Editing a minibinder against carbon monoxide dehydrogenase

Our target is carbon monoxide dehydrogenase from Chloroflexota, possibly a single domain of it, with this sequence: MIIEGEHTFKGPREVVYDMFNDPNALATAVPGMQKLVKVDDTHYEGAINLRIGPINASFAGVLSLSDENPPESCTLNIDGKGMAGFAKGVGKVHFTDLGDNSTLLKYAGDVNIGGTLASVGQRMIDSVAKSMIKSGLEKLEKTLEERWQQK

Our starting minibinder is: SRDEDLLEELEEVAEDFDVKELIELAESIAFIQGDEEINRFLDDFVASGDEDIYDFIDAFRDFIRERNQ

Backbone model:
């Protein structure tokens, strides 16, 4: 499954980048996140509960960061497993300073979905994933407002 | 808006989904959004016994118009 898109954040690039590398911000942004615990400098363990079509599923796994080039880019890696199947993916994120305390995020990724979960069909999976990403970016925008207040 | 984006998604997939699949997608997105009003709407539509996909789209459109007034 290919994931790509962009979002303009209302905040400086350094603040936006730091938010994306903050496990507390990420845990709040991910729908169904039960916990996210830092295990070393670049690895986090987490668990998530999701509804994907007719399937209610729990996944546990690892989120990791690689190819970090602050405040410009990094790579996110996901490896999650549960009774309904697995999700393994990689996403590249790039931040462009637009000026006026605005930042353009571009993201591109590929997530491999298998097991019983894959049987719900690609169109359903794509639609749910699109909604999860949109929800996450909206929640990160709210977190950014809290960290970067105009006075 | 979030509601208008959901309606657009439902309309976009409507020709490829049956009404059961469309309701399941709406349930998945309601879970993502944490939106219990959508869940109640979906339960009421299912209880009505209506299986027409365009009746679902029309009912959902009316629901979001009403709550955004």
């Amino acid at each position: 499954m290919i994931i790509e898109g962009e979002h303009t954040f209302k905040g400086p690039r350094e603040v936006v980048y730091d938010m994306f590398n903050d496990p507390n911000a990420l845990a709040t942004a991910v729908p169904g996140m039960q916990k996210l615990v830092k295990v070393d400098d670049t690895h986090y363990e987490g668990a998530i509960n999701l509804r994907i079509g007719p399937i209610n599923a729990s996944f546990a796994g690892v989120l990791s960061l690689s190819d970090e080039n602050p405040p410009e880019s990094c790579t996110l890696n996901i490896d999650g497993k549960g009774m309904a199947g697995f999700a393994k993916g990689v996403g590249k994120v790039h931040f462009t300073d637009l000026g006026d305390n605005s930042t353009l995020l571009k993201y591109a990724g590929d997530v491999n979905i298998g097991g019983t979960l894959a049987s719900v069909g690609q169109r359903m999976i794509d639609s749910v994933a699109k909604s999860m990403i949109k929800s996450g970016l909206e929640k990160l925008e709210k977190t950014l407002e809290e960290r970067w207040q105009q006075k | 808006s979030r509601d208008e984006d959901l309606l657009e998604e439902l309309e976009e997939v409507a020709e490829d989904f049956d009404v059961k699949e469309l309701i399941e997608l709406a349930e998945s997105i309601a879970f993502i959004q944490g939106d219990e009003e959508i869940n109640r709407f979906l339960d009421d539509f299912v209880a009505s016994g209506d299986e027409d996909i365009y009746d679902f789209i029309d009912a959902f459109r009316d629901f979001i118009r009403e709550r955004n007034q």

Every structure and every change in binding here is a computational prediction, unconfirmed by measurement.

Step 1. The binder with Asp5Leu and Leu25Glu is predicted to be a much weaker hit than the starting design. In the binder's first helix, Asp5 forms a salt bridge with the target's Lys134. In the second, Leu25 rests against the target's Met124 and Ser127. The variant has no reliable placement, so we cannot read its contacts. Removing a charge pair and putting a charge against methionine could each be costly. We keep the starting design.

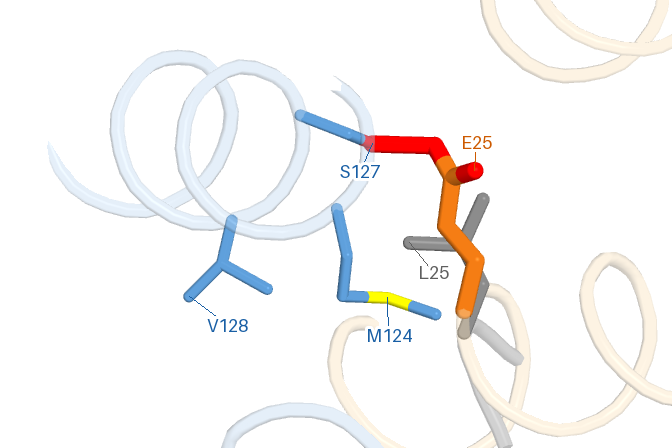
Leu25Glu beside the target's Met124, Ser127 and Val128, with the old side chain in gray, the new one in orange and target residues in blue. Each close-up shows one of several predicted models, with close polar atoms joined by dashes; some don't hold up in repeat predictions, and the text doesn't count them.

Step 2. The edits Leu25Trp and Phe31Tyr seem, in the model, to help binding. Trp25 still lies against the target's Met124, and its ring NH allows a hydrogen bond to Ser127. Tyr31, also in the second helix, keeps phenylalanine's contacts with the target strand at Asn49, Leu50 and Arg51, reaches Gly32, and hydrogen-bonds to the Asn49 backbone. The binder's Glu12 gains a salt bridge with the target's Lys130, while its Val13 and Ile29 lose packing. We cannot divide the credit yet, and both edits go forward.

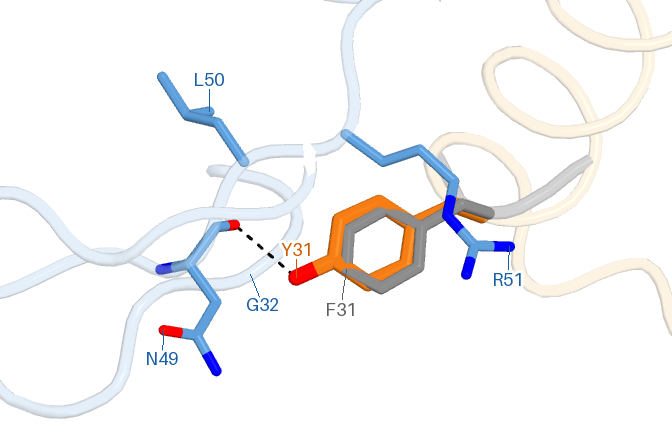
Phe31Tyr with the target's Gly32, Asn49, Leu50 and Arg51.

Step 3. Predicted binding after Trp25Tyr and Ile32Tyr is sharply reduced relative to the best design so far. Tyr25 touches the target's Met124, Ser127 and Val128 but lacks the hydrogen bond to Ser127. Further along the helix, Ile32 sits against the target's Pro31, Ser131 and Met132; Tyr32 exchanges Ser131 for Arg51 and bonds to its backbone. Meanwhile the binder's Glu9 lets go of the target's Ser127 and Lys130. Either edit could be responsible, and we keep neither.

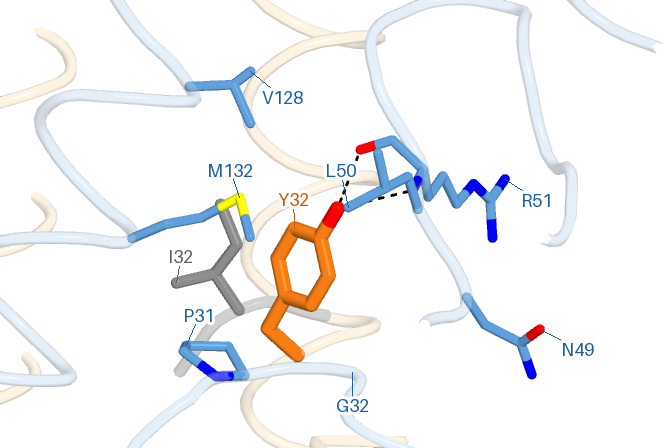
Ile32Tyr among target residues including Pro31, Arg51, Val128 and Met132.

Step 4. Upon Phe17Asp, the complex is predicted to form far less readily. Phe17, in the loop between the binder's first and second helices, lies against the target's Arg123 and Met124. We might expect aspartate to pair with that arginine, but it makes no lasting contact with the target. The likely lesson is that this spot needs a broad nonpolar surface, which a short charged group cannot supply. Phe17 stays.

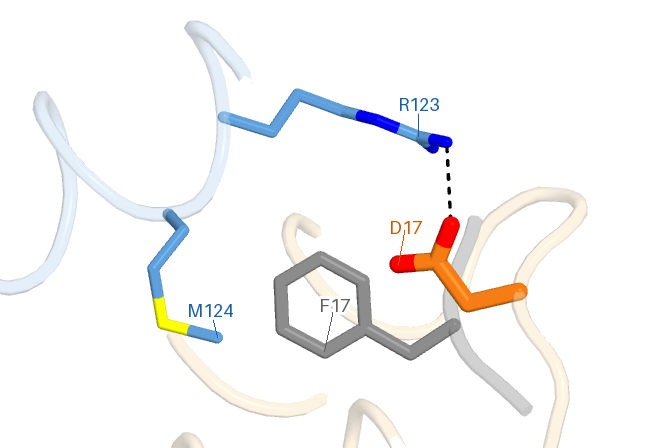
Phe17Asp next to the target's Arg123 and Met124.

Step 5. For Glu9Ile with Glu12Arg, the computed outcome is strongly negative against the best design so far. These first-helix glutamates both pair with the target's Lys130. Glu9 also hydrogen-bonds to the target's Ser127, and the backbone of Glu12 to Arg123. The variant's position on the target is uncertain. Plausibly, removing acids and adding a positive charge suits this basic patch poorly. We keep both glutamates.

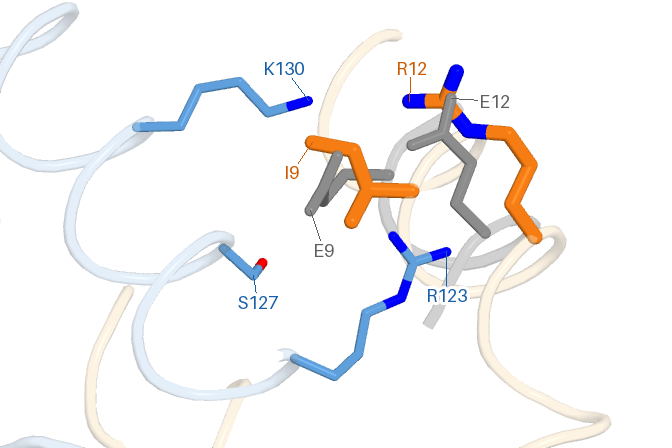
Glu9Ile and Glu12Arg, laid onto the earlier design's pose, near the target's Arg123, Ser127 and Lys130.

Step 6. The binder with Trp25Leu is a weaker predicted hit than the best design so far. Leucine again touches the target's Met124 and Ser127, and the binder's Val13 and Ile29 recover their packing, but the hydrogen bond to Ser127 is gone. Because Tyr31 remains, this isolates one edit from step 2. Tryptophan contributes in its own right, probably by combining a large ring with a hydrogen-bond donor, and we retain it.

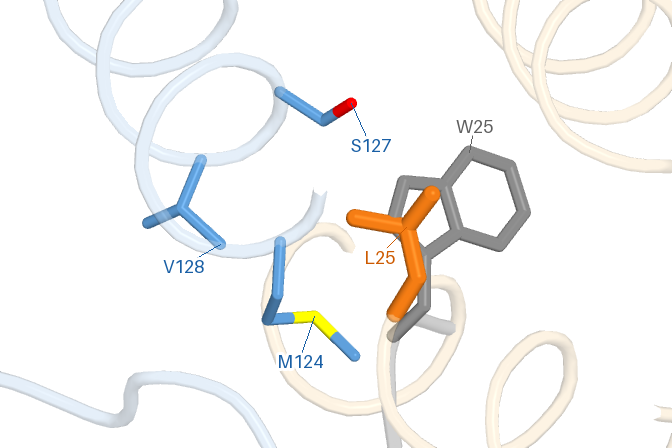
Trp25Leu against the target's Met124, Ser127 and Val128.

Step 7. Glu21Thr together with Ile29Ser seems to hurt predicted binding badly. Both positions are in the second helix. Residue 21 only grazes the target's Met124, before and after. Ile29 brushes the target's Ser131, and serine loses even that. The contacts do not explain so large a drop. Threonine and serine both favor helices less than the residues they replace, so the binder's own fold may suffer. Neither edit is kept.

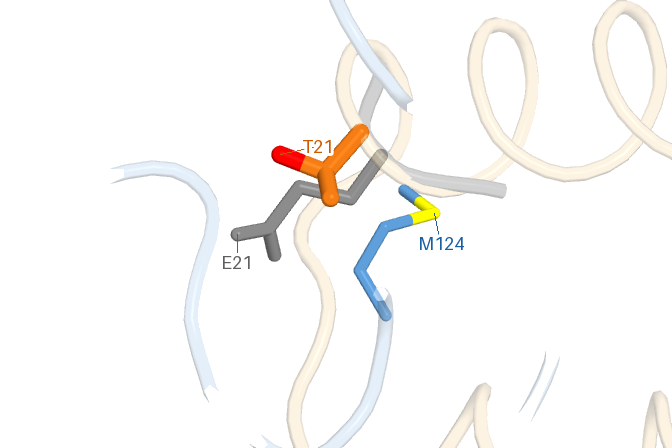
Glu21Thr near the target's Met124.

Step 8. Binding after Arg2Met and Tyr31Phe is, tentatively, about unchanged in the prediction. At the start of the first helix, Arg2 gives up a salt bridge with the target's Glu138, and methionine packs against Ser135 and Glu138 instead. Phe31 keeps the ring contacts with the target's Gly32 and Asn49 through Arg51, without the backbone hydrogen bond. The salt bridge and the hydroxyl both look dispensable, although opposing effects could cancel. The best design so far stands.

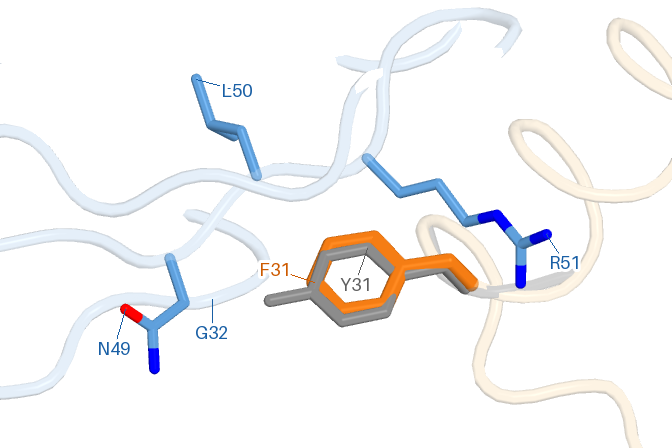
Tyr31Phe alongside the target's Gly32, Asn49, Leu50 and Arg51.

Step 9. Upon Glu24Pro, the modelled complex forms much less readily. Glu24 lies against the target's loop at Gly53 and Pro54, and with proline the binder finds no convincing placement. Proline lacks the backbone NH that a helix uses for hydrogen bonding, so it may distort the second helix right beside the binder's Trp25. Glu24 stays.

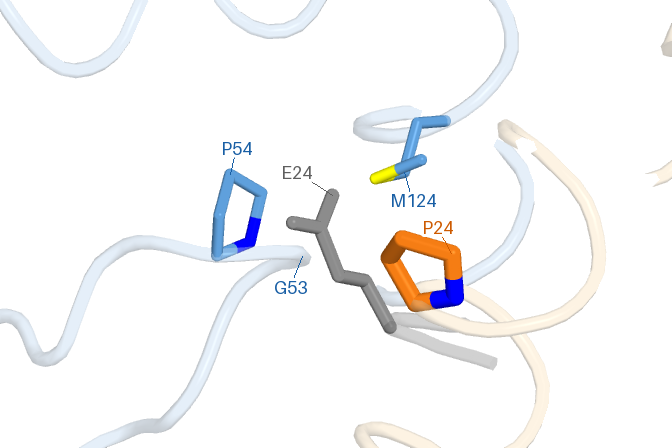
Glu24Pro by the target's Gly53, Pro54 and Met124.

Step 10. Glu9Gln, computed against the best design so far, comes out strongly negative for binding. Glutamine is nearly the same size but uncharged. It loses the salt bridge with the target's Lys130 and the hydrogen bond to Ser127, and merely skims Ser131. The binder's Glu12 loses its pairing with Lys130 too. This single edit suggests that the negative charge at position 9 helps seat the first helix, so we keep glutamate.

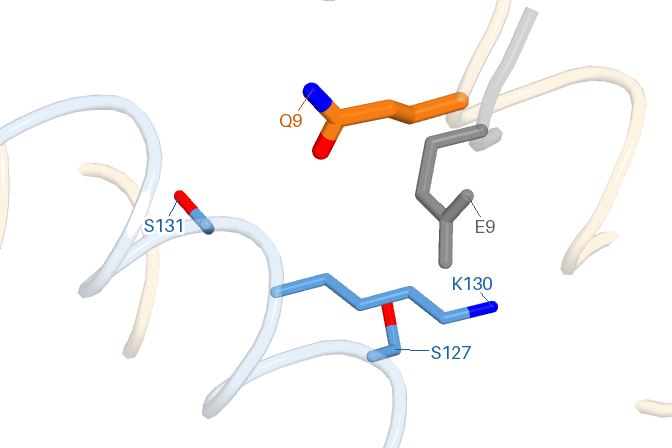
Glu9Gln with the target's Ser127, Lys130 and Ser131.

Step 11. The binder with Glu12Thr and Trp25Phe is predicted to be a far weaker hit. Thr12 holds neither the target's Arg123 nor Lys130. Phe25 covers the target's Met124, Ser127 and Val128, but its side chain cannot hydrogen-bond. The binder's Glu9 and Asp16 also lose their salt bridges, with the target's Lys130 and Arg123 respectively. The first helix's charge network seems to loosen, though we cannot assign that to one edit. We discard both.

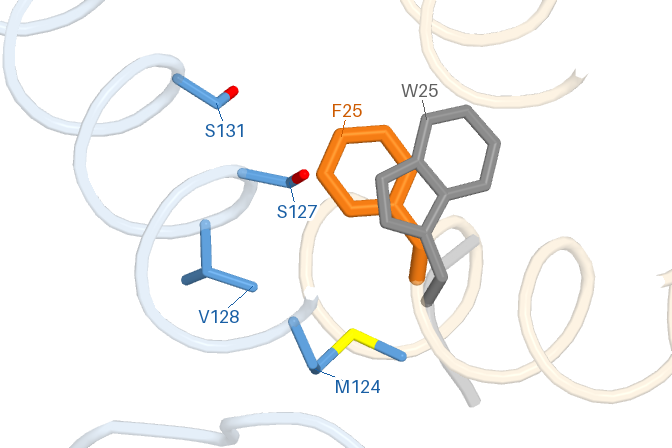
Trp25Phe facing the target's Met124, Ser127, Val128 and Ser131.

Step 12. Ser28Thr seems, by prediction, to hurt binding a great deal. From the second helix, Ser28 hydrogen-bonds to the target's backbone at Arg51 and Gly53. Threonine keeps only the Gly53 bond, and the binder's Tyr31 slips off the target's Gly32 and Asn49. There is probably too little room for even an extra methyl group without disturbing this fit. Serine remains.

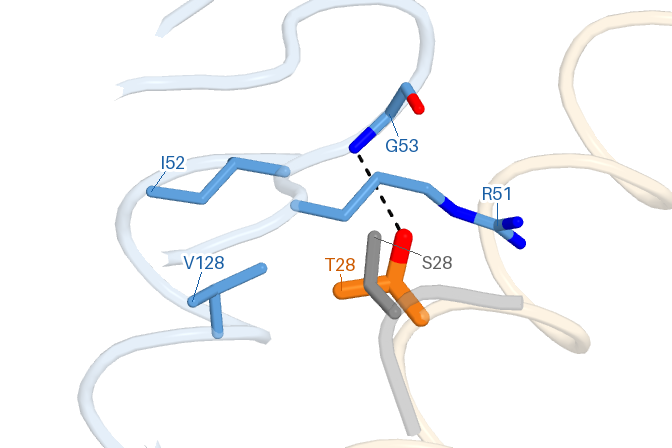
Ser28Thr beside the target's Arg51, Ile52, Gly53 and Val128.

Step 13. Predicted binding after Glu12Asp and Val13Tyr is greatly reduced. The shorter Asp12 forms a salt bridge with the target's Arg123, but loses the backbone hydrogen bond to it and the pairing with Lys130. Next door, Val13 hardly meets the target's Arg123 and Ser127, whereas tyrosine packs against both and hydrogen-bonds to Ser127. The interface looks richer here, so these contacts do not readily explain the result. We carry neither edit forward.

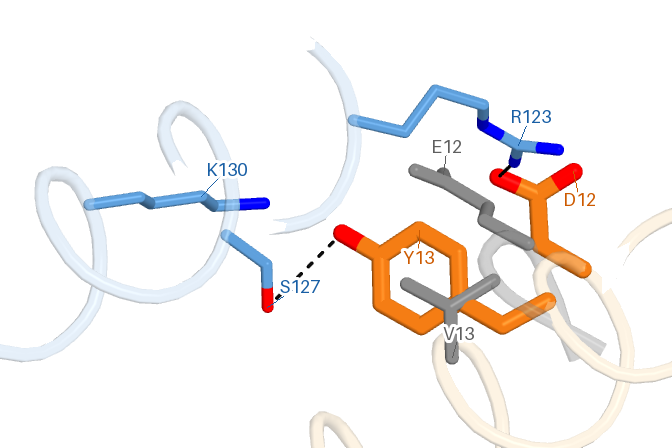
Val13Tyr and Glu12Asp near the target's Arg123, Ser127 and Lys130.

Step 14. Upon Glu9Asp and Gln33Lys, the complex is expected to form less readily. Asp9 keeps the charge, but leaves the target's Ser127 and Lys130 to pair with Lys134. In the second helix, Gln33 lightly touches the target's Ser131, and lysine finds no stable partner. The drop is milder than with Glu9Gln, consistent with charge mattering and glutamate's reach helping, although the second edit clouds that comparison. Both are set aside.

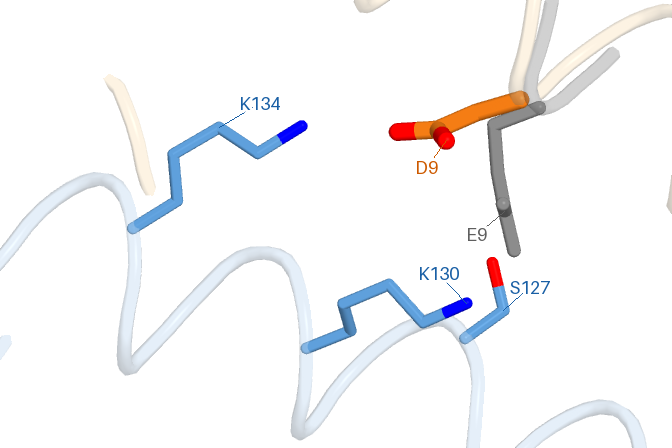
Glu9Asp with the target's Ser127, Lys130 and Lys134.

Step 15. For Glu21Leu with Ser28Gln, the computed outcome is heavily negative for binding. Leu21 turns a glancing contact with the target's Met124 into real packing. Gln28 keeps the bond to the target's Arg51 backbone and touches Ile52, but loses Gly53. The binder's Glu24 also comes away from the target's Gly53 and Pro54. Crowding at position 28 would agree with the threonine result, though it is not isolated here. We keep neither edit.

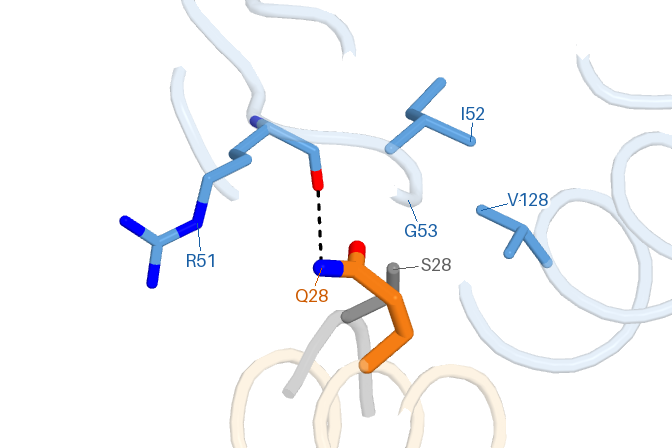
Ser28Gln by the target's Arg51, Ile52, Gly53 and Val128.

Step 16. The binder with Ile32Tyr is a stronger predicted hit than the best design so far. Tyr32 retains the target's Pro31 and Met132, gives up Ser131, and adds Arg51 and Val128. It hydrogen-bonds to the Arg51 backbone, and through its own backbone to Ser135. The binder's Tyr31 loses its bond to the target's Asn49, and its Glu12 loses the Lys130 salt bridge. The larger ring apparently compensates by spanning the target's helix and strand, and this edit goes forward.

Recall that the same edit appears in step 3. The loss there now points to Trp25Tyr, either alone or in combination with Tyr32.

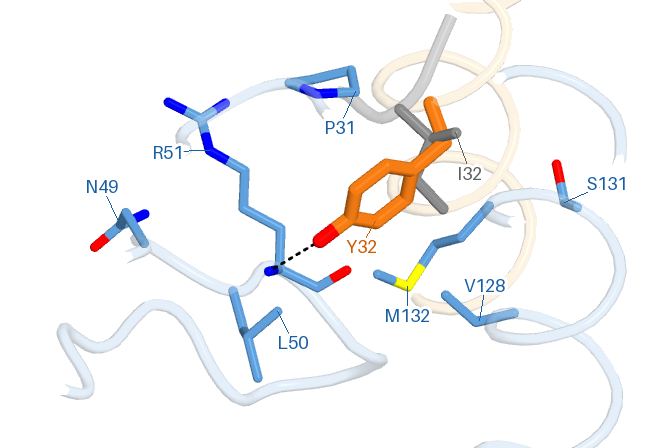
Ile32Tyr among target residues including Pro31, Arg51, Val128, Ser131 and Met132.

Step 17. Arg2Ile with Glu21Asp seems to hurt computed binding. Arg2 pairs with the target's Glu138, while sitting close to the like-charged Lys134. Isoleucine escapes that repulsion but scarcely reaches Glu138. Asp21, like glutamate, just grazes the target's Met124. Since methionine at position 2 appears tolerated, the lost salt bridge is an incomplete explanation; poorer packing or a less stable helix may contribute. We keep Arg2 and Glu21.

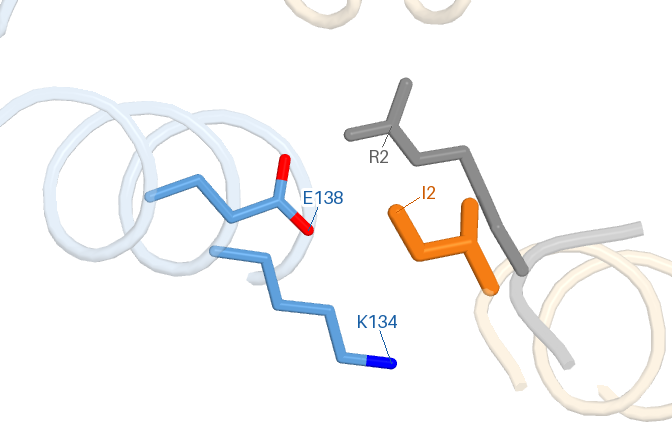
Arg2Ile near the target's Lys134 and Glu138.

Step 18. Binding after Arg2Gln and Glu9Tyr is predicted to fall steeply. Gln2 replaces the salt bridge to the target's Glu138 with a hydrogen bond. Tyr9 lies against the target's Lys130 and Ser131, losing the charge pair and the bond to Ser127. The binder's Glu12 picks up Lys130, evidently without making up the difference. Losing the acid at position 9 is a plausible cause, given step 10, but this pair does not prove it. Neither edit is kept.

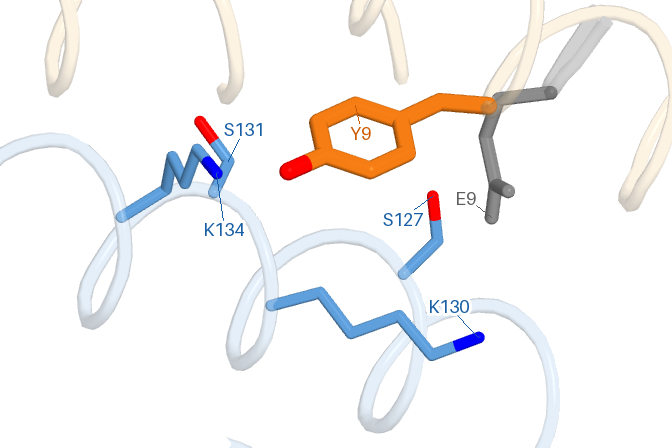
Glu9Tyr with the target's Ser127, Lys130, Ser131 and Lys134.

The best design overall is the one from step 16. It carries Leu25Trp, Phe31Tyr and Ile32Tyr, has a confidently modelled interface, and is predicted to bind far better than the start. Its sequence is: SRDEDLLEELEEVAEDFDVKELIEWAESIAYYQGDEEINRFLDDFVASGDEDIYDFIDAFRDFIRERNQ

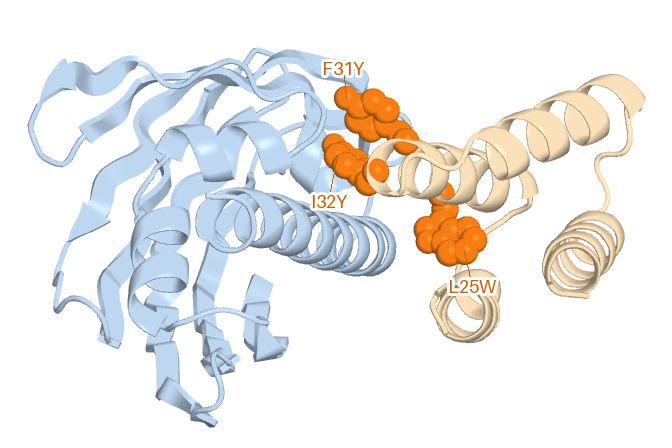
The whole final complex, with the target in pale blue, the binder in pale orange and the side chains that differ from the start as orange spheres.

So what does this target want? Along its basic helix face, the predictions favor acids on the binder: Asp5 opposite Lys134, Asp16 opposite Arg123, and most clearly Glu9, reaching Ser127 and Lys130. Binder positions 5 and 12 are changed only in pairs, and 16 never, so their individual worth is less certain. Position 2 appears to accept arginine or methionine.

For packing, the predictions favor aromatic rings on the binder: Phe17 against the target's Arg123 and Met124, Trp25 against Met124 with a bond to Ser127, and Tyr32 between Pro31, Arg51, Val128 and Met132. At binder position 31, phenylalanine or tyrosine seems to serve. Amid these rings, position 28 is best left a small serine that bonds to the target's backbone.

The predictions argue against neutralizing the binder's Glu9, putting an acid at 17, shrinking Trp25, enlarging Ser28 or placing proline at 24. They also caution against judging an edit by its added contacts alone, or by a variant in which something else has changed too.